Interface changes in an antibody Fv against the Eoc1 disintegrin domain

The target was the disintegrin domain of zinc metalloproteinase-disintegrin-like Eoc1 from Echis ocellatus: PPVCGNSLVEVGEDCDCGSPGYCRNPCCNAATCKLTPGSQCADGECCDQCRFTRAGTECRPARDECDKADLCTGQSAECPADQFQRN

The starting Fv, numbered sequentially along each chain, was: VH: QVQLVQSGAEVKKPGSSVKVSCKASGYNFEYSIMSWVRQAPGQGLEYLGIIIPLLGNANYNEKFKGRVTITADKSTSTAYMELSSLRSEDTAVYYCARSLPGGNGRSKRYDVWGQGTMVTVSS VL: DVVMTQSPLSLPVTLGQPASISCRSSQSLLDGNGNTDLYWFQQRPGQSPRRLIYKVSNRDSGVPDRFSGSGSGTDFTLKISRVEAEDVGVYYCMQGLGQTDTFGQGTKLEIK

This is the structural model for those sequences.
């Protein structure tokens, strides 16, 4: 069963910041495990000050000439995965 | 431009209280964290606690729990630190510093500091 | 609380020569996400602290590339490849992993 306050984001939770007395994340209400008012995200490489990082922002650099930098989508807090599942 | 401006120096007697203000500008004060740190003359830095202005939540260094109160006024973008039952060893410069939540592999912990407020406790 | 121990506490350096400051934590600073919350600050005489390095090795904008950070686990180092007069001040390491942020005692860098 989901448990708010265990530092694991579970079904029915937007975020989990652990114990309310020790949460340092203004994006997450540690008592309810819901995003705070006006927040789109609480964590992630594409989450900036509680909002999705602007689409097109680099979140993972290119490693060489044949590799492209990964870019934030503007709709998710996660940096997109590399293209390992092509084909 | 991001700026933290603190209230002026104070001279206090033992047993009294002091309240230092820190006015923030140039960024979203509510969706941030304000930290308080002090530095006794000739000594190092010591963490006091934090406030999350949006929620009004404060966290304190256990060493000071019971004597320190940290608050924020969202309408004026101002954080406050109050230290009670003052002793001579509380003589220090008190700093506010901001931290922001954020990703992209960058950390915004303590990236902007106030100018400091000297508090002198003497009889 | 995590104890941060710096050495040396006093560091006289000849201008143009390298400097190295050690910081050791009482427990690993590696979190569950692979991040290491170790920071370096510089405090010039009469000024507020200024952040130099975040997460072990990442220089802040405007910090000269002669400053570098390294280390892992419990042992960390700040290096200045060529000390300049403007580098005079006190340097602090800090950890932000625990519930209470803690700083090292400071290392006072002076030009001899």
């Amino acid at each position: 069963p989901p448990v708010c306050g265990n530092s694991l984001v579970e079904v029915g939770e937007d975020c989990d910041c652990g114990s309310p007395g020790y949460c340092r994340n203004p994006c997450c209400n540690a008592a309810t495990c819901k995003l705070t008012p006006g927040s789109q995200c609480a964590d992630g490489e594409c989450c900036d000050q509680c909002r999705f990082t602007r689409a097109g922002t680099e979140c993972r650099p290119a490693r060489d000439e044949c590799d492209k930098a990964d870019l934030c989508t503007g709709q998710s807090a996660e940096c997109p995965a590399d293209q390992f599942q092509r084909n | 431009q991001v700026q933290l401006v603190q209230s002026g120096a104070e001279v206090k007697k033992p047993g009294s209280s002091v309240k230092v203000s820190c006015k923030a500008s140039g960024y979203n004060f509510e969706y941030s964290i304000m930290s308080w740190v002090r530095q006794a003359p000739g000594q190092g830095l010591e963490y006091l606690g934090i406030i999350i202005p949006l929620l009004g939540n404060a966290n304190y260094n256990e060493k000071f729990k019971g004597r320190v109160t940290i608050t924020a006024d969202k309408s004026t973008s101002t954080a406050y630190m109050e230290l009670s039952s003052l002793r001579s060893e509380d003589t220090a410069v008190y700093y506010c510093a901001r931290s922001l939540p954020g990703g992209n592999g960058r950390s915004k912990r303590y990236d902007v500091w106030g100018q400091g407020t000297m508090v002198t406790v003497s009889s | 609380d995590v104890v941060m121990t710096q050495s040396p506490l006093s560091l006289p350096v000849t201008l143009g020569q390298p400097a190295s400051i050690s910081c050791r934590s009482s427990q690993s600073l590696l979190d569950g996400n692979g991040n290491t919350d170790l920071y370096w600050f510089q405090q010039r005489p009469g000024q507020s602290p200024r952040r130099l390095i975040y997460k072990v090795s990442n220089r802040d904008s405007g910090v000269p590339d002669r400053f570098s950070g390294s280390g892992s686990g419990t042992d960390f180092t700040l290096k200045i490849s060529r000390v300049e007069a403007e580098d005079v001040g006190v340097y602090y390491c800090m950890q932000g992993l625990g519930q209470t942020d803690t700083f090292g005692q400071g290392t006072k860098l002076e030009i001899k």

Every structure and outcome below reflects a computed prediction of the interface, and none was measured in a laboratory.

1. Heavy Y31L/I33D/P101N with light Q99W was computed to be unfavorable. In the starting design, heavy Y31 hydrogen-bonded to the target's P37 backbone, heavy I33 and P101 lay against target P26, and light Q99 met target Y22. Placing polar groups beside the target's proline may have been costly, but the candidate could not be positioned reliably. The starting sequence remained the working design.

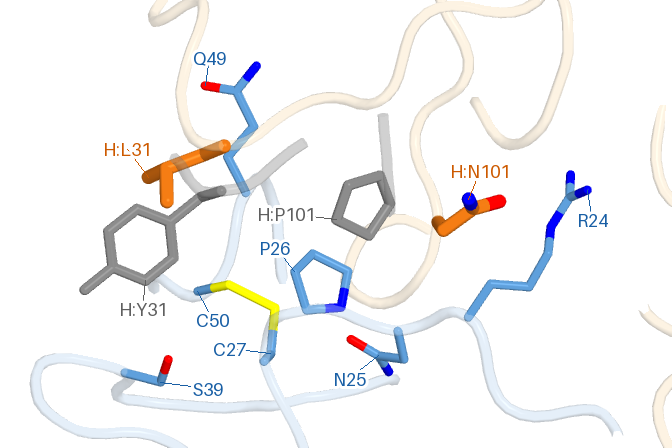
Heavy Y31L/P101N near target P26, C27, Q49 and C50, with old side chains in gray, new ones in orange and target residues in blue. Dashes in these pictures mark polar contacts in a single prediction; the text goes by what most predictions agree on, which may be fewer bonds.

2. With heavy I33Y/N59L/G102N and light Q99M, the modelled interface deteriorated. Leucine could not supply the side-chain hydrogen bond from heavy N59 to the target's G21 backbone, and tyrosine at heavy 33 may have crowded target R24 and P26. No dependable pose emerged to support either explanation.

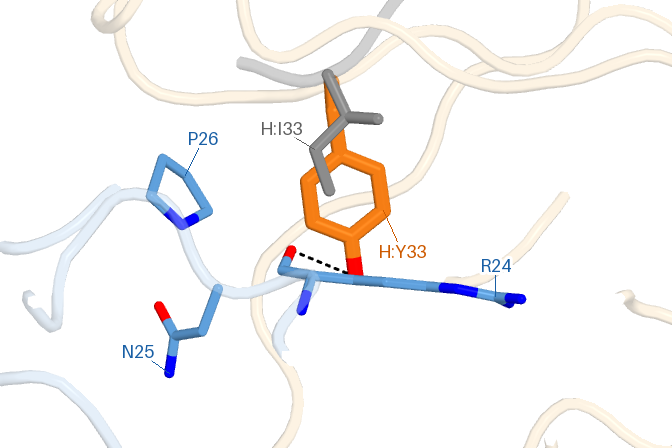
Heavy I33Y with target R24, N25 and P26.

3. Heavy Y31E, in CDR-H1, was computed to be roughly neutral and was not kept. The tyrosine had engaged target P37, Q49 and C50, whereas glutamate found no lasting partner and the Fv adopted a different pose. The contacts did not explain why this cost so little.

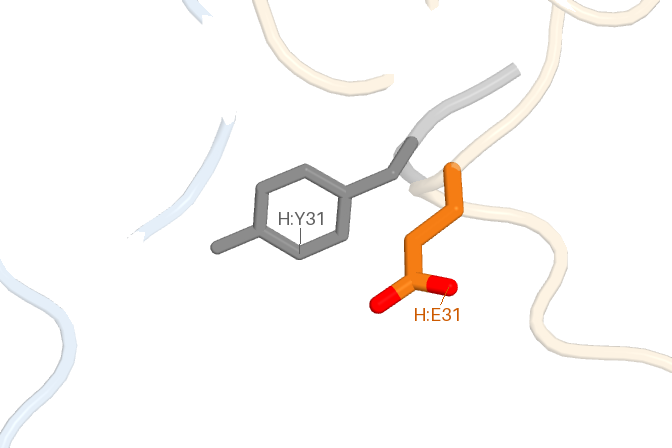
Heavy Y31E, with the old binder laid onto the new pose and no target residue near enough to draw.

4. Heavy Y31F/I33T/P101W improved the modelled interface and became the working design. In CDR-H3, tryptophan kept proline's contacts with target P26 and C27 and its backbone bond to Q49, while adding hydrogen bonds to target N25 and the A42 backbone. Nearby, heavy N104 gained bonds to target D43 and G44. Heavy F31 rested against target G38 and C50 without the tyrosine's hydrogen bonds, heavy T33 only grazed the target, and heavy N28 lost its bond to target Q49. The indole's greater reach plausibly helped, although the three changes were not separated.

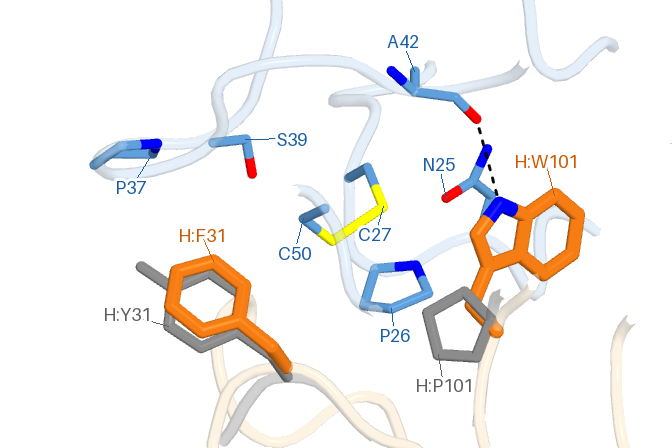
Heavy Y31F/P101W with target N25, P26, C27, P37, A42 and C50.

5. Heavy I50Y/I52F/W101Q with light Q99M made the modelled interaction much weaker. Both CDR-H2 isoleucines had lain against target R24, where aromatic rings may have been too bulky, and glutamine removed the ring that covered target N25 to C27. The candidate's placement was too uncertain to distinguish these possibilities.

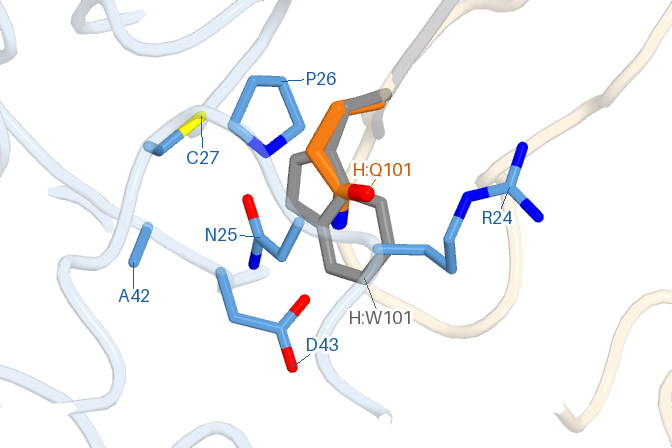
Heavy W101Q with target R24 to C27, A42 and D43.

6. Light Q99N, in CDR-L3, left the modelled interaction about as strong and was not adopted. The shorter amide preserved both the contact with target Y22 and the bond from its own backbone to target R24. Heavy N59 and R109 gained contacts with those target residues, respectively, while heavy W101 lost its bond to target N25.

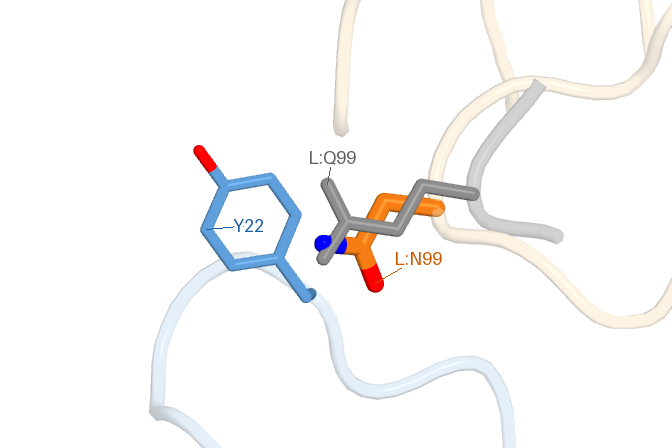
Light Q99N with target Y22.

7. Heavy L54I/G102K with light Q99N made little computed difference, so the working design stood. Heavy I54 reached target P26 as well as T36, heavy K102 leaned on target D48 without forming a salt bridge, and light N99 hydrogen-bonded to target Y22. These gains may have been offset at heavy R106, which lost its salt bridge to target E45 and its bonds to the target's G44 and C47 backbones.

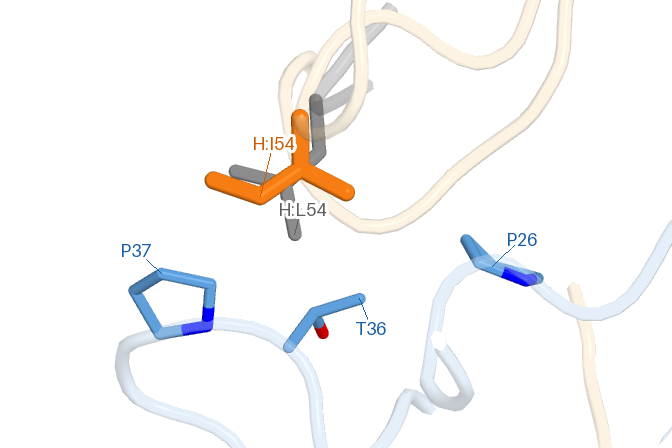
Heavy L54I with target P26, T36 and P37.

8. Heavy L55I/W101N/N104K was computed to be strongly unfavorable. Heavy L55 had touched target T36, heavy W101 had spanned target R24 to C27, and heavy N104 had bonded to target D43 through E45. Altering both CDR-H3 contacts together may have unsettled the loop, but the prediction gave no trustworthy arrangement of the complex.

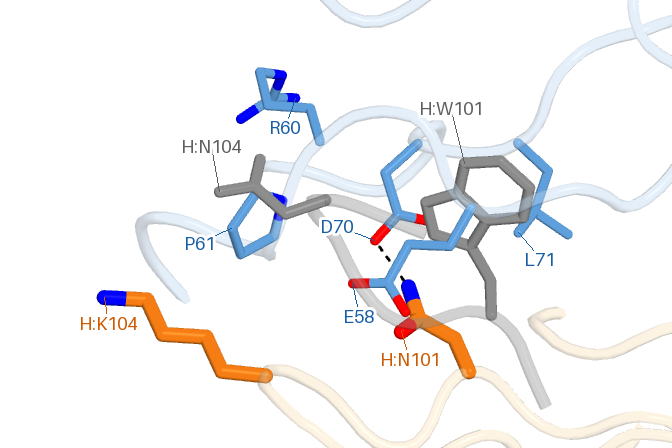
Heavy W101N/N104K, with the old binder laid onto the new pose, near target E58, R60, P61, D70 and L71.

9. With heavy L55T, in CDR-H2, the modelled interface improved slightly, and the change was carried forward. Leucine had rested on target T36, which the smaller threonine scarcely reached. No new contact accounted for the gain, though a small polar residue may suit this spot better than a larger hydrophobic one.

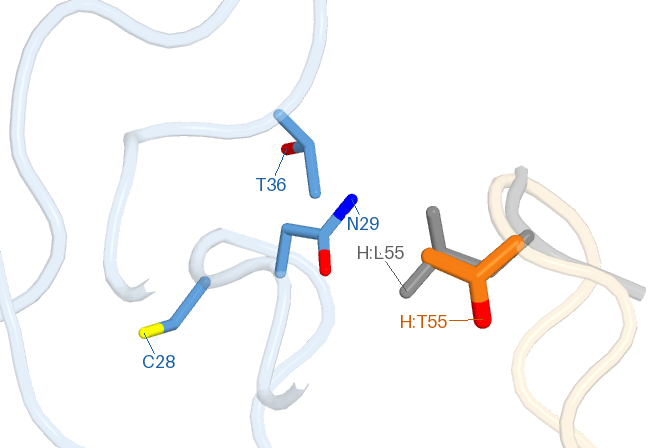
Heavy L55T with target C28, N29 and T36.

10. Heavy N104G made the modelled interaction slightly weaker. Glycine bonded to target D43 and G44 through its backbone but lacked the amide that had reached target E45. Heavy R106 also lost contacts with target G44 and E45, and heavy L54 left target T36. New contacts from heavy F31 and light Q99 apparently did not fully compensate.

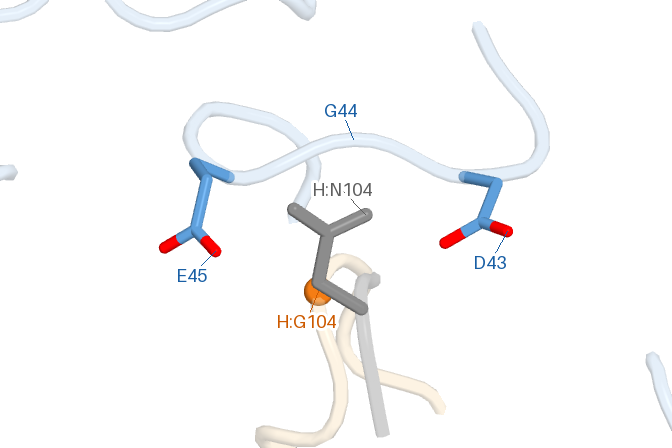
Heavy N104G with target D43, G44 and E45.

11. Heavy F31Y/W101P with light D31G/D101G was computed to be unfavorable. Heavy Y31 recovered its original hydrogen bonds, but proline gave up the tryptophan's bonds to target N25 and A42. Target R24 lost both its salt bridge to light D101 and its hydrogen bond to heavy framework residue Y47. Light 31 had no steady contact before or after. The losses around the arginine and CDR-H3 probably outweighed the gains, which included a salt bridge from heavy K108 to target D48.

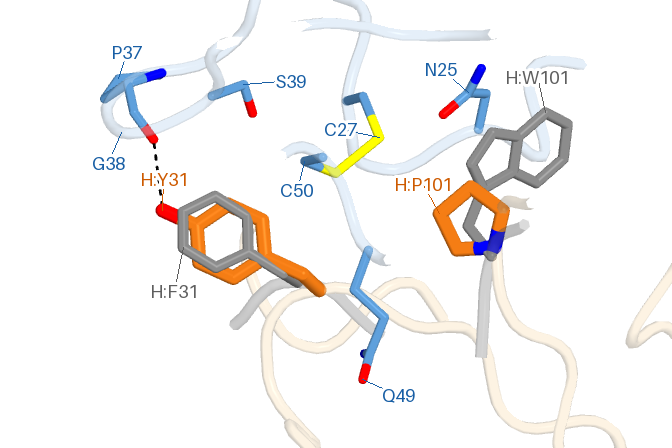
Heavy F31Y/W101P with target N25, C27, P37, Q49 and C50.

12. With heavy W101P alone, the modelled interface deteriorated sharply, and the Fv could no longer be placed with confidence. Proline has neither the broad ring that had covered target R24 to C27 nor a side-chain hydrogen-bond donor. This particular working design therefore appeared to depend heavily on the tryptophan.

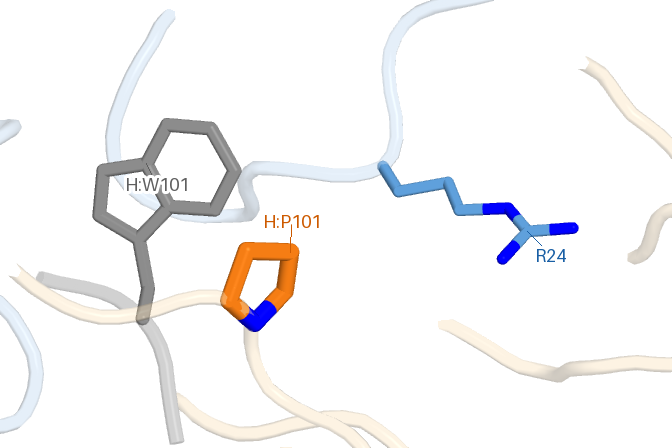
Heavy W101P near target R24, with the old binder laid onto the new pose.

13. Heavy N104K was computed to be about neutral and was set aside. Lysine kept the backbone bond to target D43 and lay along target G44 and E45, but lost the amide's hydrogen bonds and formed no salt bridge despite its acidic neighbors. Its tolerance here suggested that it was not the main cause of the decline in candidate 8.

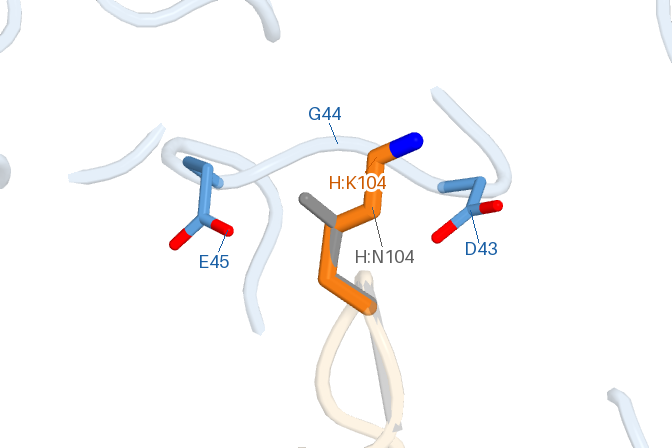
Heavy N104K with target D43, G44 and E45.

14. Heavy T33G/L54I/W101P weakened the modelled interaction greatly and left the pose unresolved. Heavy T33 had made only marginal contact with target R24 and P26, and heavy L54 had met target T36. Losing the tryptophan could have sufficed, since that change alone had a similar effect on the same working design.

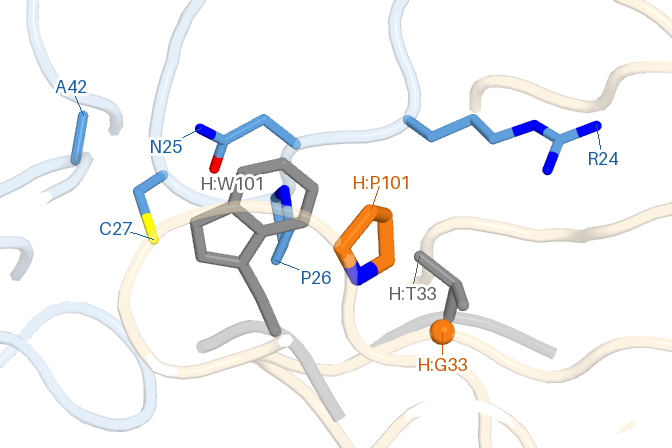
Heavy T33G/W101P with target R24 to C27 and A42.

15. Heavy L54I/G102K/N104G with light Q99N strengthened the modelled interaction, and all four changes entered the working design. Heavy I54 added a nonpolar contact with target P26 while retaining T36. Heavy K102 only skirted target C47 and D48, heavy G104 kept just the backbone bond to target D43, and light N99 preserved the glutamine's contacts. Lysine may have complemented the nearby negative charge, but the contacts explained little. In candidates 7 and 10 these changes had been neutral or slightly unfavorable, so the benefit seemed to depend on their combination, possibly together with heavy T55.

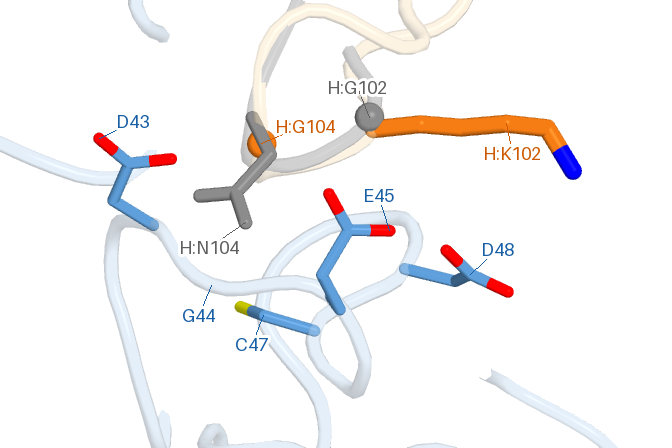
Heavy G102K/N104G with target D43, G44, E45, C47 and D48.

16. Heavy I52R with light N99M/D101Q was computed to be highly unfavorable. Heavy R52 gained a bond to the target's C23 backbone, and light M99 touched target G21 and Y22. However, target R24 lost its salt bridge to light 101 and its contacts with heavy Y47 and I50, while heavy N59 lost its bond to target G21. Removing an acid and adding a positive charge beside the target's arginine probably disrupted the site that held it.

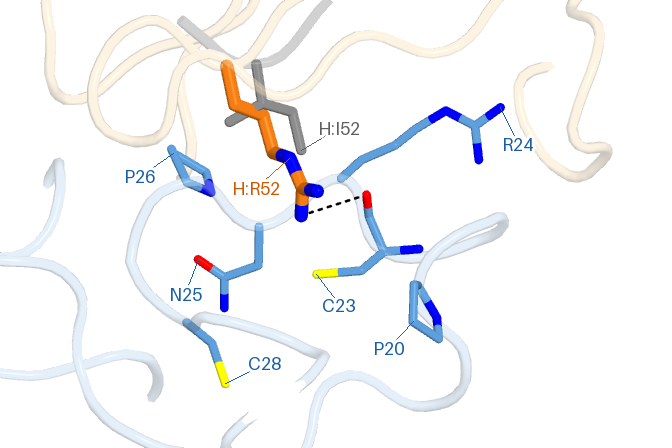
Heavy I52R with target P20, C23, R24, N25, P26 and C28.

17. Heavy F31L/W101Y with light G96E left the modelled interaction essentially level and was not retained. Tyrosine reproduced the tryptophan's contacts and added a hydrogen bond to target D43, suggesting that either polar aromatic could serve. Light E96 formed a salt bridge with target R24. Possibly balancing these gains, heavy L31 kept target C50 but lost G38, and heavy I54 shifted from target P26 to P37.

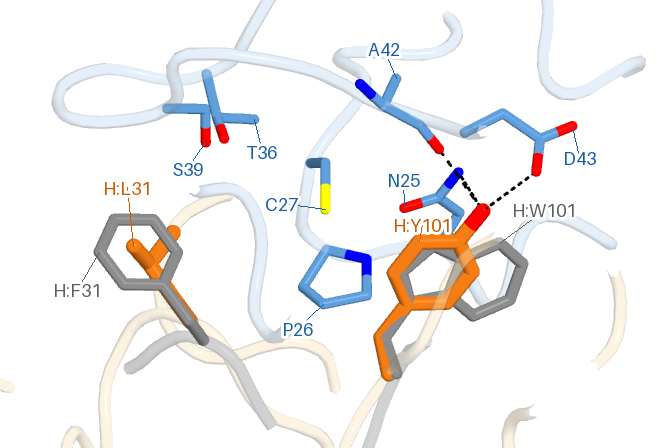
Heavy F31L/W101Y with target N25, P26, C27, S39, A42 and D43.

18. With heavy F31Y/I52M/W101P and light D101P, the modelled interface deteriorated severely. The changes removed the acid paired with target R24, replaced the branched side chain beside that arginine, and took the aromatic ring away from target N25 to C27. Without a reliable pose, no single change could be blamed.

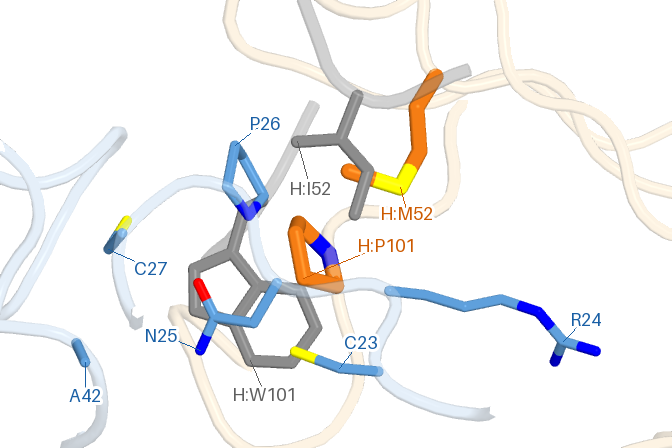
Heavy I52M/W101P with target C23 to C27 and A42.

19. Heavy W101P, applied alone to the current working design, was computed to be about neutral, and tryptophan was kept. Proline lost the bonds to target N25 and A42 but retained contact with target P26 and C27 and the backbone bond to Q49, while heavy T33 settled against target P26. The contrast with candidate 12 suggested that the changes from candidate 15 had made the interface less reliant on the tryptophan.

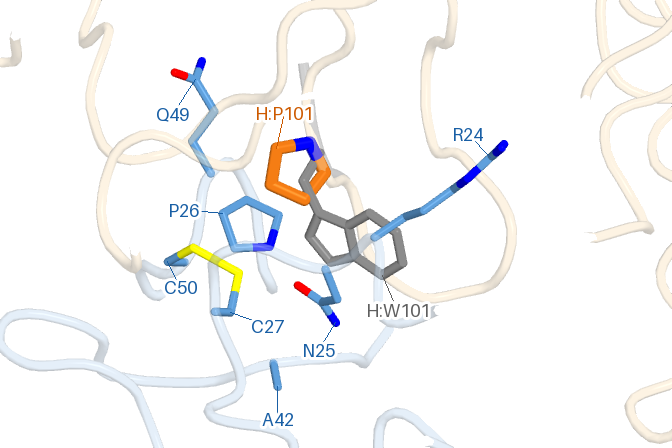
Heavy W101P with target R24 to C27, A42, Q49 and C50.

The best design overall was candidate 15, carrying heavy Y31F/I33T/L54I/L55T/P101W/G102K/N104G and light Q99N. It was computed to be far more favorable than the start, and its interface was predicted with moderate confidence.

Its sequence was: VH: QVQLVQSGAEVKKPGSSVKVSCKASGYNFEFSTMSWVRQAPGQGLEYLGIIIPITGNANYNEKFKGRVTITADKSTSTAYMELSSLRSEDTAVYYCARSLWKGGGRSKRYDVWGQGTMVTVSS VL: DVVMTQSPLSLPVTLGQPASISCRSSQSLLDGNGNTDLYWFQQRPGQSPRRLIYKVSNRDSGVPDRFSGSGSGTDFTLKISRVEAEDVGVYYCMQGLGNTDTFGQGTKLEIK

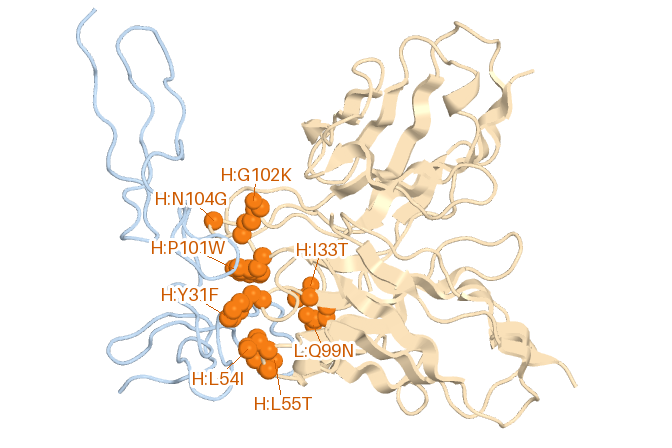
The whole final complex, with the target in pale blue, the binder in pale orange and side chains that differ from the start as orange spheres.

Taken together, the predictions favored a binder that surrounded target R24 with an acid at light 101, a hydrogen-bonding tyrosine at heavy 47 and isoleucines at heavy 50 and 52. Beside it, target N25 to C27 suited a hydrogen-bonding aromatic at heavy 101, either tryptophan or, in one combination, tyrosine. CDR-H3 also made backbone bonds to target D43, C47 and Q49, and heavy R106 paired with target E45 and D48. Around this core, the favored design had phenylalanine at heavy 31 against target G38 and C50, isoleucine at heavy 54 against target P26 and T36, a small polar residue at heavy 55, and an amide at light 99 against target Y22.

The predictions argued against removing the acid at light 101 or putting bulkier or positive residues at heavy 50 and 52, although those changes were only tested alongside others. They also discouraged losing the aromatic ring at heavy 101, which was tolerated only after the surrounding loops had changed.